# Editing a nanobody against a DUF4939 protein

The starting design was a 114-residue nanobody, and the model could not place it on its target with any confidence. That target was a DUF4939 domain-containing protein from Austropuccinia psidii MF-1, and the sequence used may be just one domain of it.

Target: MKAPEFFDGTQPFKVRSFIQSCQLIFHNDTVNFSQDRKKVLYATSFLIGRAEKWMEPYLFNLTNQDPRYLLNYWTLFESQLFTLFGDPNEVR

Starting nanobody: QVQLQESGGGLVQAGGSLRLSCAASGSISSSDFMGWYRQAPGKQREFVAISIGRRNFYAGSVKGRFTISRDNAKNTVYLQMNSLEPEDTAVYYCNVLADDDDYWGQGTQVTVSA

The predicted pose of the binder on its target:
Amino acid sequence: MKAPEFFDGTQPFKVRSFIQSCQLIFHNDTVNFSQDRKKVLYATSFLIGRAEKWMEPYLFNLTNQDPRYLLNYWTLFESQLFTLFGDPNEVR
Amino acid sequence: QVQLQESGGGLVQAGGSLRLSCAASGSISSSDFMGWYRQAPGKQREFVAISIGRRNFYAGSVKGRFTISRDNAKNTVYLQMNSLEPEDTAVYYCNVLADDDDYWGQGTQVTVSA
């Protein structure tokens, strides 16, 4: 299974393909990706540049159990990635 | 089930170096994430470093001074600590995020004297 390309947050049209690449990995290894936090951490390992800098503060609190905490929920991570780095004119 | 044992802590003068080791027993997948946290007296446990896939991430206060590395053949993660400061004094904990839960070591004391 091919790993996602590194994502630097400078090309909004690549947000969807990055997410889809991650989701293919998760789908083909459901045992390893049974927890959303492992999904978010996996995707984080492919972030560079401004995308990496956005995620760094959340890495500071990896054990945070706050329900609003980004690292614990794939759907929140995905939503924020589209919001911060996606095309504002793209229909979702 | 994963059991973790830290070693390599001790007393060192400011500016010195230490290398911490965390050996994991039992079955560890190469896809499990390993990292280091620390807790100074009277403070909350704080993130130090984590190895995620082929990438390493560091707290801002240690970036450039500390280096995490992993030896998958030995199921061991290391923390090389250079240019130590008194503010680095803490109990250092190894952490593994596995499929079913988070695992923690018992900690190793690092004391940096002025």

All structures and outcomes here came from a prediction model, and real binding may differ. Each round edited the best nanobody so far, called the parent. Numbering runs sequentially along each chain, not by an antibody scheme.

## Round 1: lysine in place of Arg55

Arg55, in the nanobody's CDR2 loop, had no reliable contacts to begin with. The predicted affinity with lysine trailed the parent's, and the edit was dropped. The variant had no convincing placement either, so contacts could not explain the difference.

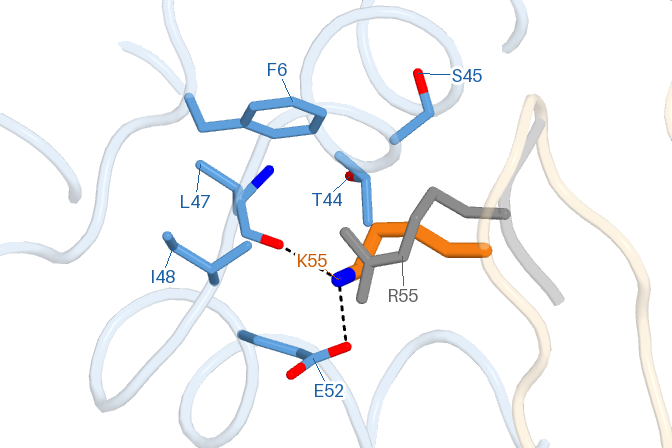
Lysine (orange) in place of Arg55 (gray), with target residues including Ser45 and Glu52 in blue. Dashes in these pictures mark polar contacts in a single prediction; only those that persist from model to model count as bonds in the text.

## Round 2: leucine in place of Ile50, phenylalanine in place of Gly53

Neither CDR2 residue had a dependable partner. By the model's reckoning, the double variant was a stronger binder, and it became the parent.

A defined interface appeared. Leu50 rested on the target's Leu59 and Leu62, and Phe53 on its Leu41, Tyr42 and Ser45. Burying these largely hydrophobic surfaces probably settled the nanobody, though this round could not separate the edits.

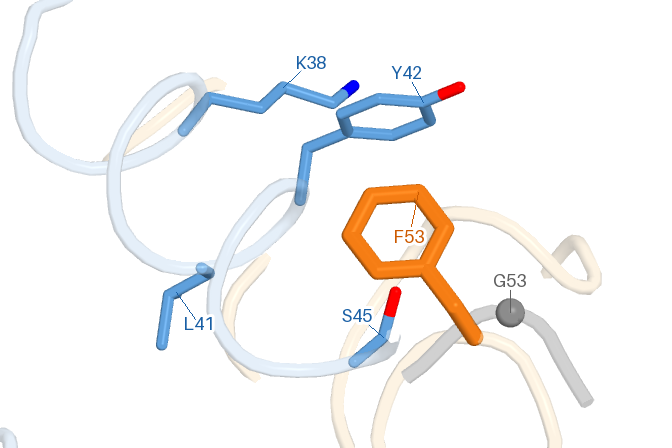
Phenylalanine in place of Gly53, near target Lys38, Leu41, Tyr42 and Ser45.

## Round 3: serine in place of Arg55

Arg55 now formed a salt bridge with the target's Glu52, lay against its Ser45, and hydrogen-bonded to the backbone of its Ser45 and Leu47. The serine variant was a drop, predicted to bind far worse. Its placement became uncertain, likely because serine has neither the reach nor the charge to pair with Glu52.

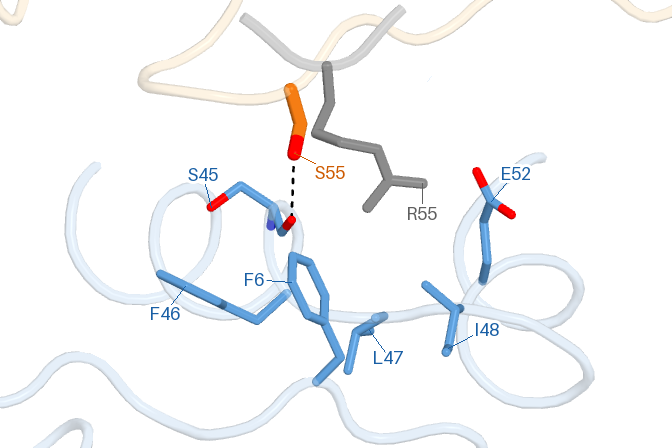
Serine in place of Arg55, near target Ser45, Leu47 and Glu52.

## Round 4: glutamate in place of Leu97, asparagine in place of Asp102

In CDR3, Leu97 grazed the target's Arg37 and Leu41, while Asp102 made a salt bridge with that arginine. The model called binding improved, and both edits were kept.

Glu97 took over the salt bridge and also lay against Arg37, while Asn102 only brushed target Arg37 and Thr63. Position 97 may be the better place for the negative charge, though neither edit was tested alone. The nanobody's Phe33 lost contact with target Leu41, and its Leu50 with target Leu62.

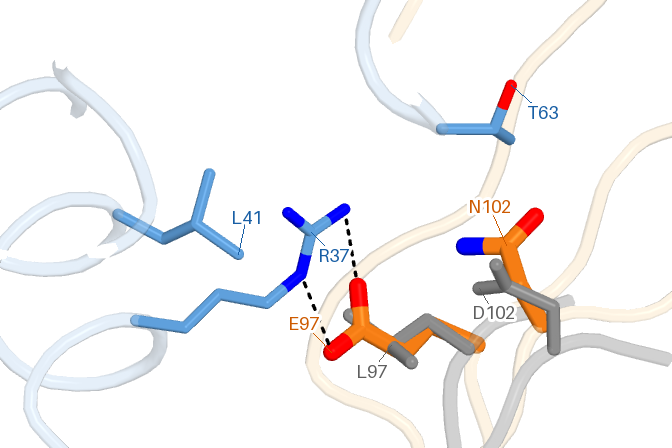
Glutamate in place of Leu97 and asparagine in place of Asp102, near target Arg37, Leu41 and Thr63.

## Round 5: valine in place of Ile52

Ile52, in CDR2, sat against the target's Leu41 and Leu59. Valine left predicted binding about the same, so the parent stayed. Val52 held Leu41 but not Leu59, while the contacts Phe33 and Leu50 had lost in round 4 returned, perhaps compensating.

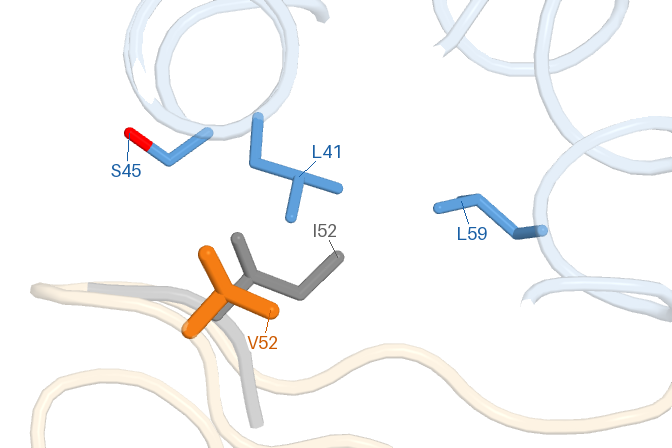
Valine in place of Ile52, near target Leu41, Ser45 and Leu59.

## Round 6: serine in place of Phe57

This CDR2 ring covered the target's Thr44, Glu52 and Leu59. Computed affinity with serine fell short of the parent's, and the edit was discarded.

Ser57 hydrogen-bonded to Glu52, but the nanobody shifted. Its Ser31 reached target Asn32 and Lys38, while its Phe47 left target Phe60, its Phe53 left target Leu41, and its Arg55 lost the bond to the target's Ser45 backbone. The new polar contacts apparently could not repay the lost packing.

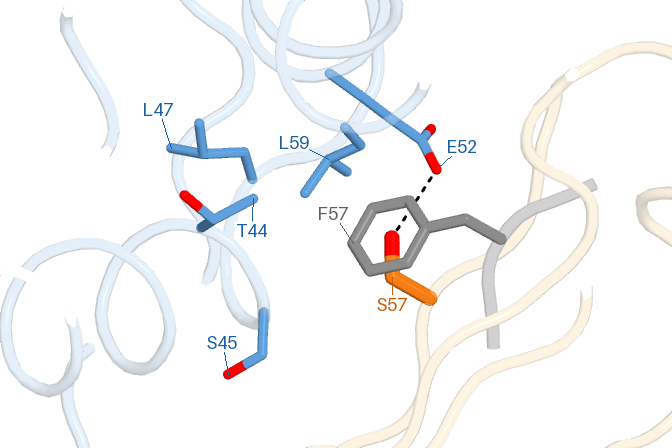
Serine in place of Phe57, near target Thr44, Glu52 and Leu59.

## Round 7: glycine in place of Phe53

Phe53 nestled among the target's Phe33, Lys38, Leu41 and Tyr42. The model judged the glycine variant a far weaker binder, and it was set aside. With no clear docking position left, this single reversal suggested that the ring was an anchor.

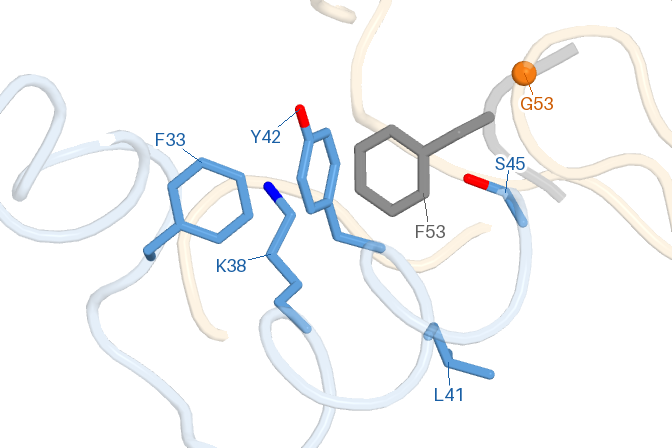
Glycine in place of Phe53, near target Phe33, Lys38, Leu41 and Tyr42.

## Round 8: alanine in place of Phe53

The same ring, with the same partners, was trimmed to a methyl group. This was another drop, with far worse predicted binding and no reliable placement. Alanine is less flexible than glycine, so the missing bulk, more than a loosened loop, seemed to be the problem.

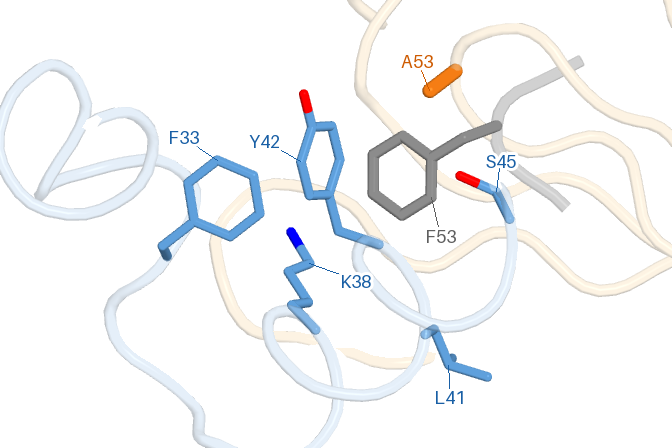
Alanine in place of Phe53, near target Phe33, Lys38, Leu41 and Tyr42.

## Round 9: tryptophan in place of Arg55

Arg55 still paired with target Glu52 and bonded to the backbone at target Ser45 and Leu47. With tryptophan, the prediction was greatly weakened binding, and the parent stood. The model could no longer settle on a pose, suggesting that size was no substitute for positive charge.

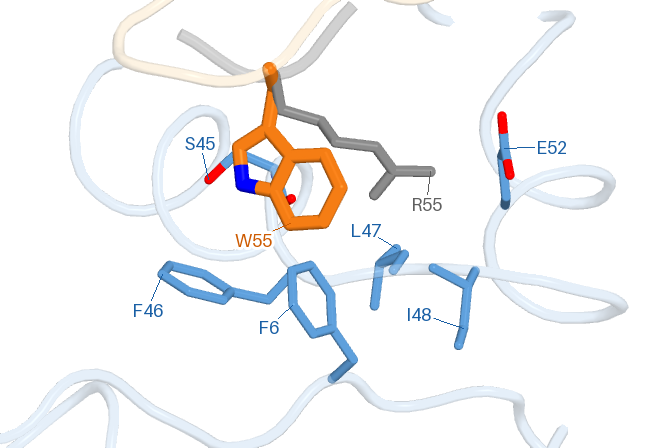
Tryptophan in place of Arg55, laid onto the parent's pose near target Ser45, Leu47 and Glu52.

## Round 10: tyrosine in place of Asp32

Asp32, in CDR1, formed a salt bridge with the target's Lys38. Tyrosine helped predicted binding and was carried forward.

Tyr32 lay against target Lys38 and Leu41, while the nanobody's Asp100 lost a hydrogen bond to target Gln35. Lysine has a long hydrocarbon stem, and covering it together with the leucine was plausibly worth more than the charge pair.

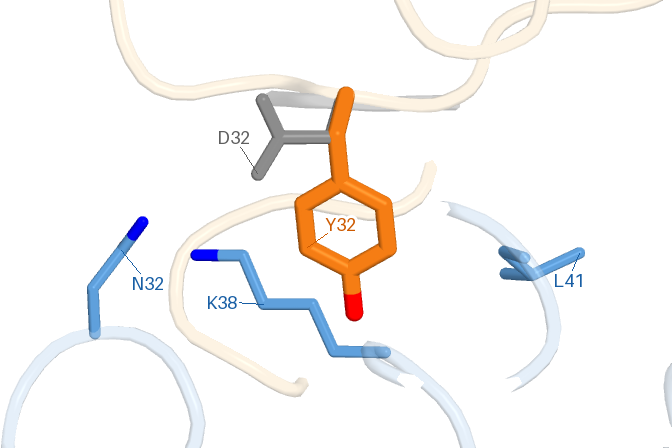
Tyrosine in place of Asp32, near target Asn32, Lys38 and Leu41.

## Round 11: asparagine in place of Phe53, proline in place of Asp100

Phe53 rested on target Lys38, Leu41 and Tyr42, and Asp100, in CDR3, only skimmed target Gln35. The pair's modelled affinity trailed the parent's by a wide margin, so neither edit was kept.

Asn53 hydrogen-bonded to target Ser45, and Pro100's backbone to Gln35. The nanobody shifted, and despite some new packing elsewhere, Tyr32 came off Lys38 and Leu41. Losing the ring was the likely cause, though proline may have contributed.

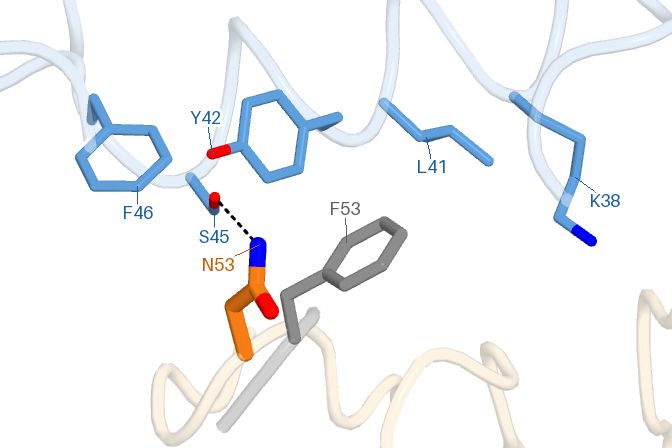
Asparagine in place of Phe53, near target Leu41, Tyr42 and Ser45.

## Round 12: tryptophan in place of Phe53, leucine in place of Phe57

The parent's rings covered target Lys38, Leu41 and Tyr42 from position 53, and target Thr44, Glu52 and Leu59 from position 57. The model rated this variant a weaker binder, and it was dropped.

Trp53 kept Leu41 and Tyr42 but traded Lys38 for the target's Phe33. Leu57 retained only Glu52. Either the larger ring or the thinner coverage at 57 could have been responsible.

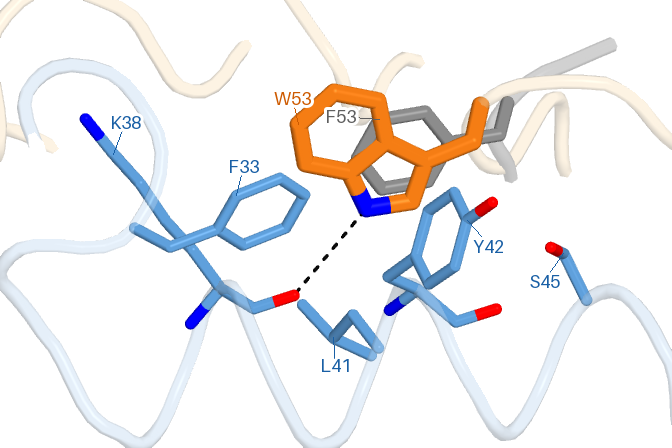
Tryptophan in place of Phe53, near target Phe33, Leu41 and Tyr42.

## Round 13: serine in place of Phe57

This edit returned on a parent carrying Tyr32, with Phe57 still on target Thr44, Glu52 and Leu59. It was again a drop, expected to bind worse. Serine offered only its hydrogen bond to Glu52, reinforcing the inference that this surface prefers a broad side chain.

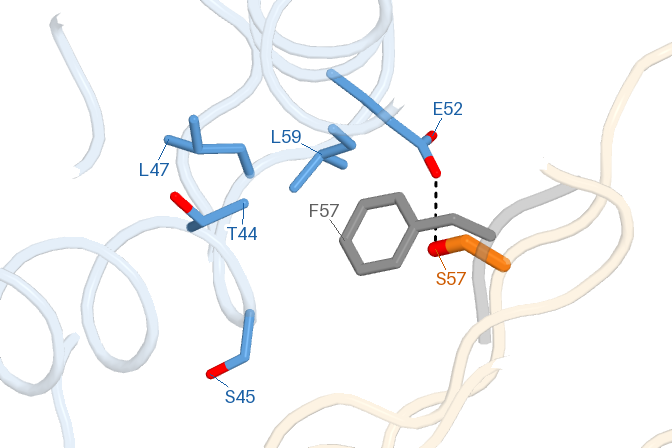
Serine in place of Phe57, near target Thr44, Glu52 and Leu59.

## Round 14: valine in place of Phe33

The nanobody's Phe33, in CDR1, leaned on target Leu62. With valine, predicted binding improved, giving a new parent.

Val33 made only glancing contact with target Leu41 and Leu62, and Phe57 lost target Thr44. However, the nanobody's Asp99 gained a salt bridge with target Lys38. Removing bulk may have let CDR3 settle more favorably.

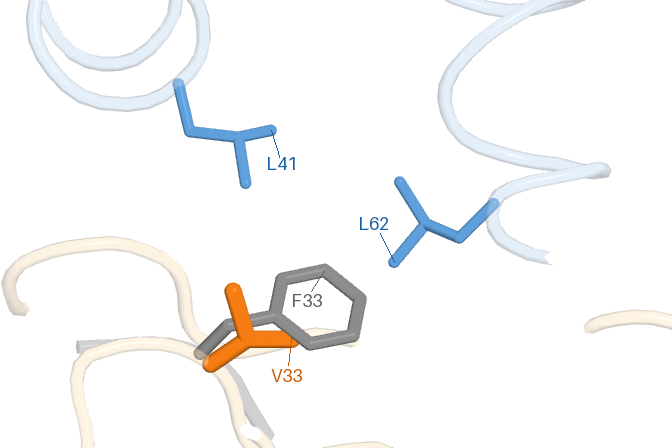
Valine in place of Phe33, near target Leu41 and Leu62.

## Round 15: phenylalanine in place of Arg55, leucine in place of Asp100

Arg55 held its salt bridge with target Glu52 and its backbone bonds, while Asp100 just brushed target Gln35. Together the edits badly hurt predicted binding and were rejected. No trustworthy pose remained. That matched the earlier uncharged replacements at 55, although leucine's share was unknown.

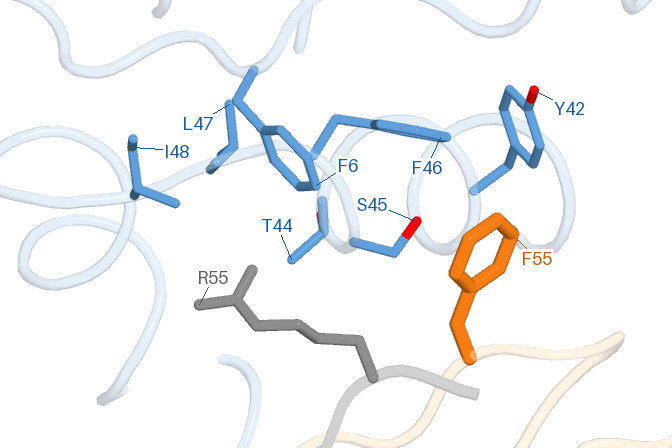
Phenylalanine in place of Arg55, near target Thr44, Ser45 and Leu47.

## Round 16: lysine in place of Arg55

The edit from round 1 now met an arginine engaged with target Ser45, Leu47 and Glu52. Predicted affinity with lysine exceeded the parent's, and the edit was kept.

Lys55 preserved the salt bridge and the packing on Ser45 without the backbone bonds, and the nanobody's Ile52 lost target Leu59. Charge thus seemed to be the essential feature, but the contacts did not explain lysine's advantage. Its effect evidently depended on the surrounding design.

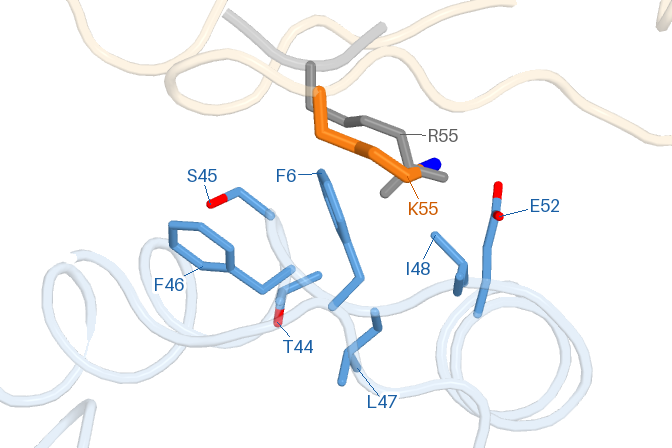
Lysine in place of Arg55, near target Ser45, Leu47 and Glu52.

## Round 17: alanine in place of Leu50

Leu50 lay against target Leu59 and Leu62. By the model's estimate, the alanine variant was the stronger binder, and it became the parent.

Ala50 scarcely reached Leu62, but the nanobody's Ile52 now packed there, and its framework Tyr37 met target Thr63. As at position 33, a smaller side chain may have let neighbors move in.

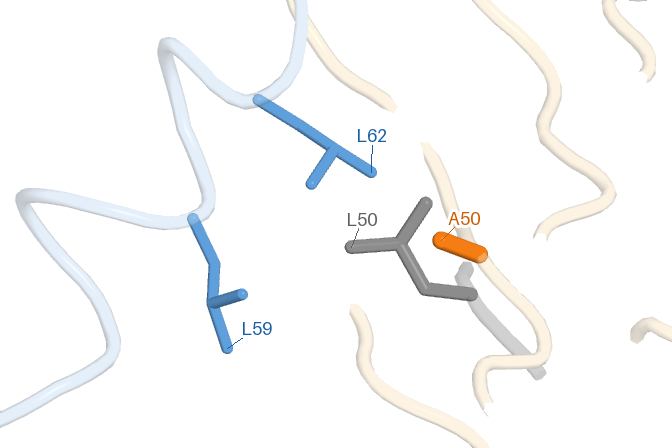
Alanine in place of Leu50, near target Leu59 and Leu62.

## Round 18: leucine in place of Phe53

Phe53 still spanned target Lys38, Leu41 and Tyr42. The leucine variant was a drop, computed to bind far worse.

Leu53 touched only target Tyr42 and Ser45. The nanobody's Tyr32 and Val33 gained contacts, but its Asp99 lost the salt bridge to Lys38. Hydrophobicity alone apparently could not replace a flat ring.

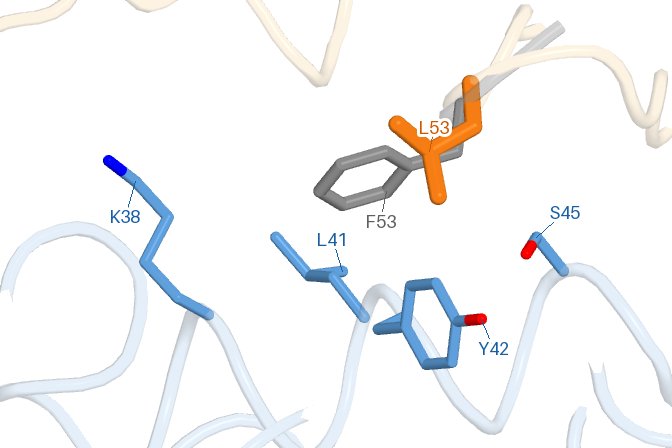
Leucine in place of Phe53, near target Lys38, Leu41, Tyr42 and Ser45.

## Round 19: glycine in place of Phe53, leucine in place of Glu97

Both edits restored starting residues, removing the ring on target Lys38, Leu41 and Tyr42 and the salt bridge to target Arg37. The model called binding much weakened, and the parent stayed. The placement became uncertain, as it had with glycine alone, so the cost of losing Glu97 could not be read separately.

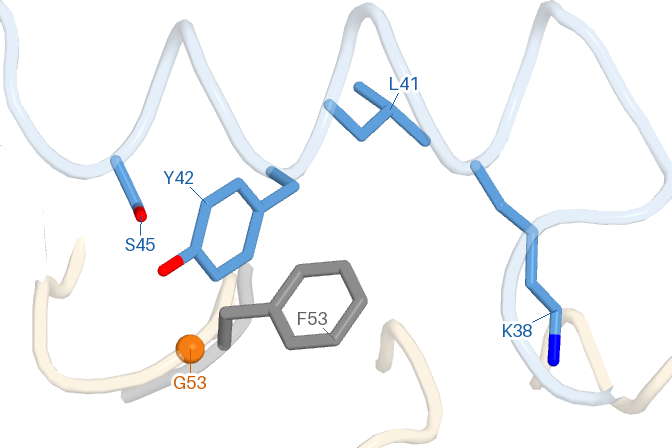
Glycine in place of Phe53, near target Lys38, Leu41, Tyr42 and Ser45.

## The final design and what the target wants

The best design came from round 17 and carried Tyr32, Val33, Ala50, Phe53, Lys55, Glu97 and Asn102. It had a confidently modelled interface and was predicted to bind far better than the start.

Final nanobody: QVQLQESGGGLVQAGGSLRLSCAASGSISSSYVMGWYRQAPGKQREFVAASIFRKNFYAGSVKGRFTISRDNAKNTVYLQMNSLEPEDTAVYYCNVEADDDNYWGQGTQVTVSA

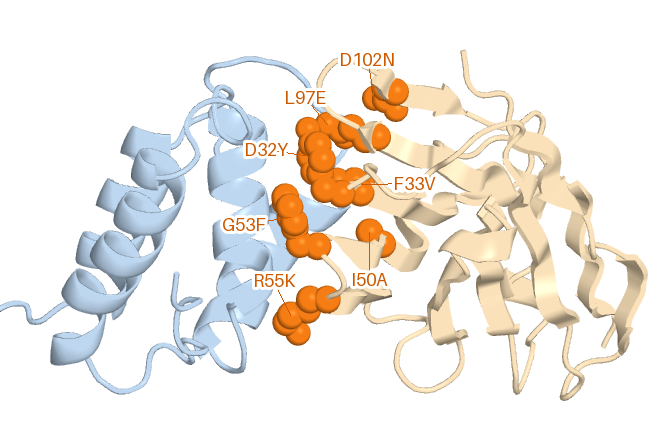
The final complex, with the target pale blue, the nanobody pale orange and side chains that differ from the start as orange spheres.

The predictions favored aromatic rings on the target's helical surface: phenylalanine at binder position 53 over Lys38, Leu41 and Tyr42, tyrosine at 32 over Lys38 and Leu41, and phenylalanine at 57 over Thr44, Glu52 and Leu59. A medium hydrophobic residue at 52 and small ones at 33 and 50 suited the region around target Leu41 and Leu62.

They also favored complementary charges, above all a long, positive side chain at binder position 55 facing target Glu52. The binder's Glu97, Asp99 and Lys63 paired with target Arg37, Lys38 and Glu56, respectively, and its Asp100 hydrogen-bonded to target Gln35. Framework residues, never edited, completed the interface, with Phe47 on target Phe60, and Tyr37 and Trp104 on target Thr63.

By these predictions, a binder should avoid a non-aromatic residue at 53, an uncharged one at 55, serine at 57, and extra bulk at 33 and 50.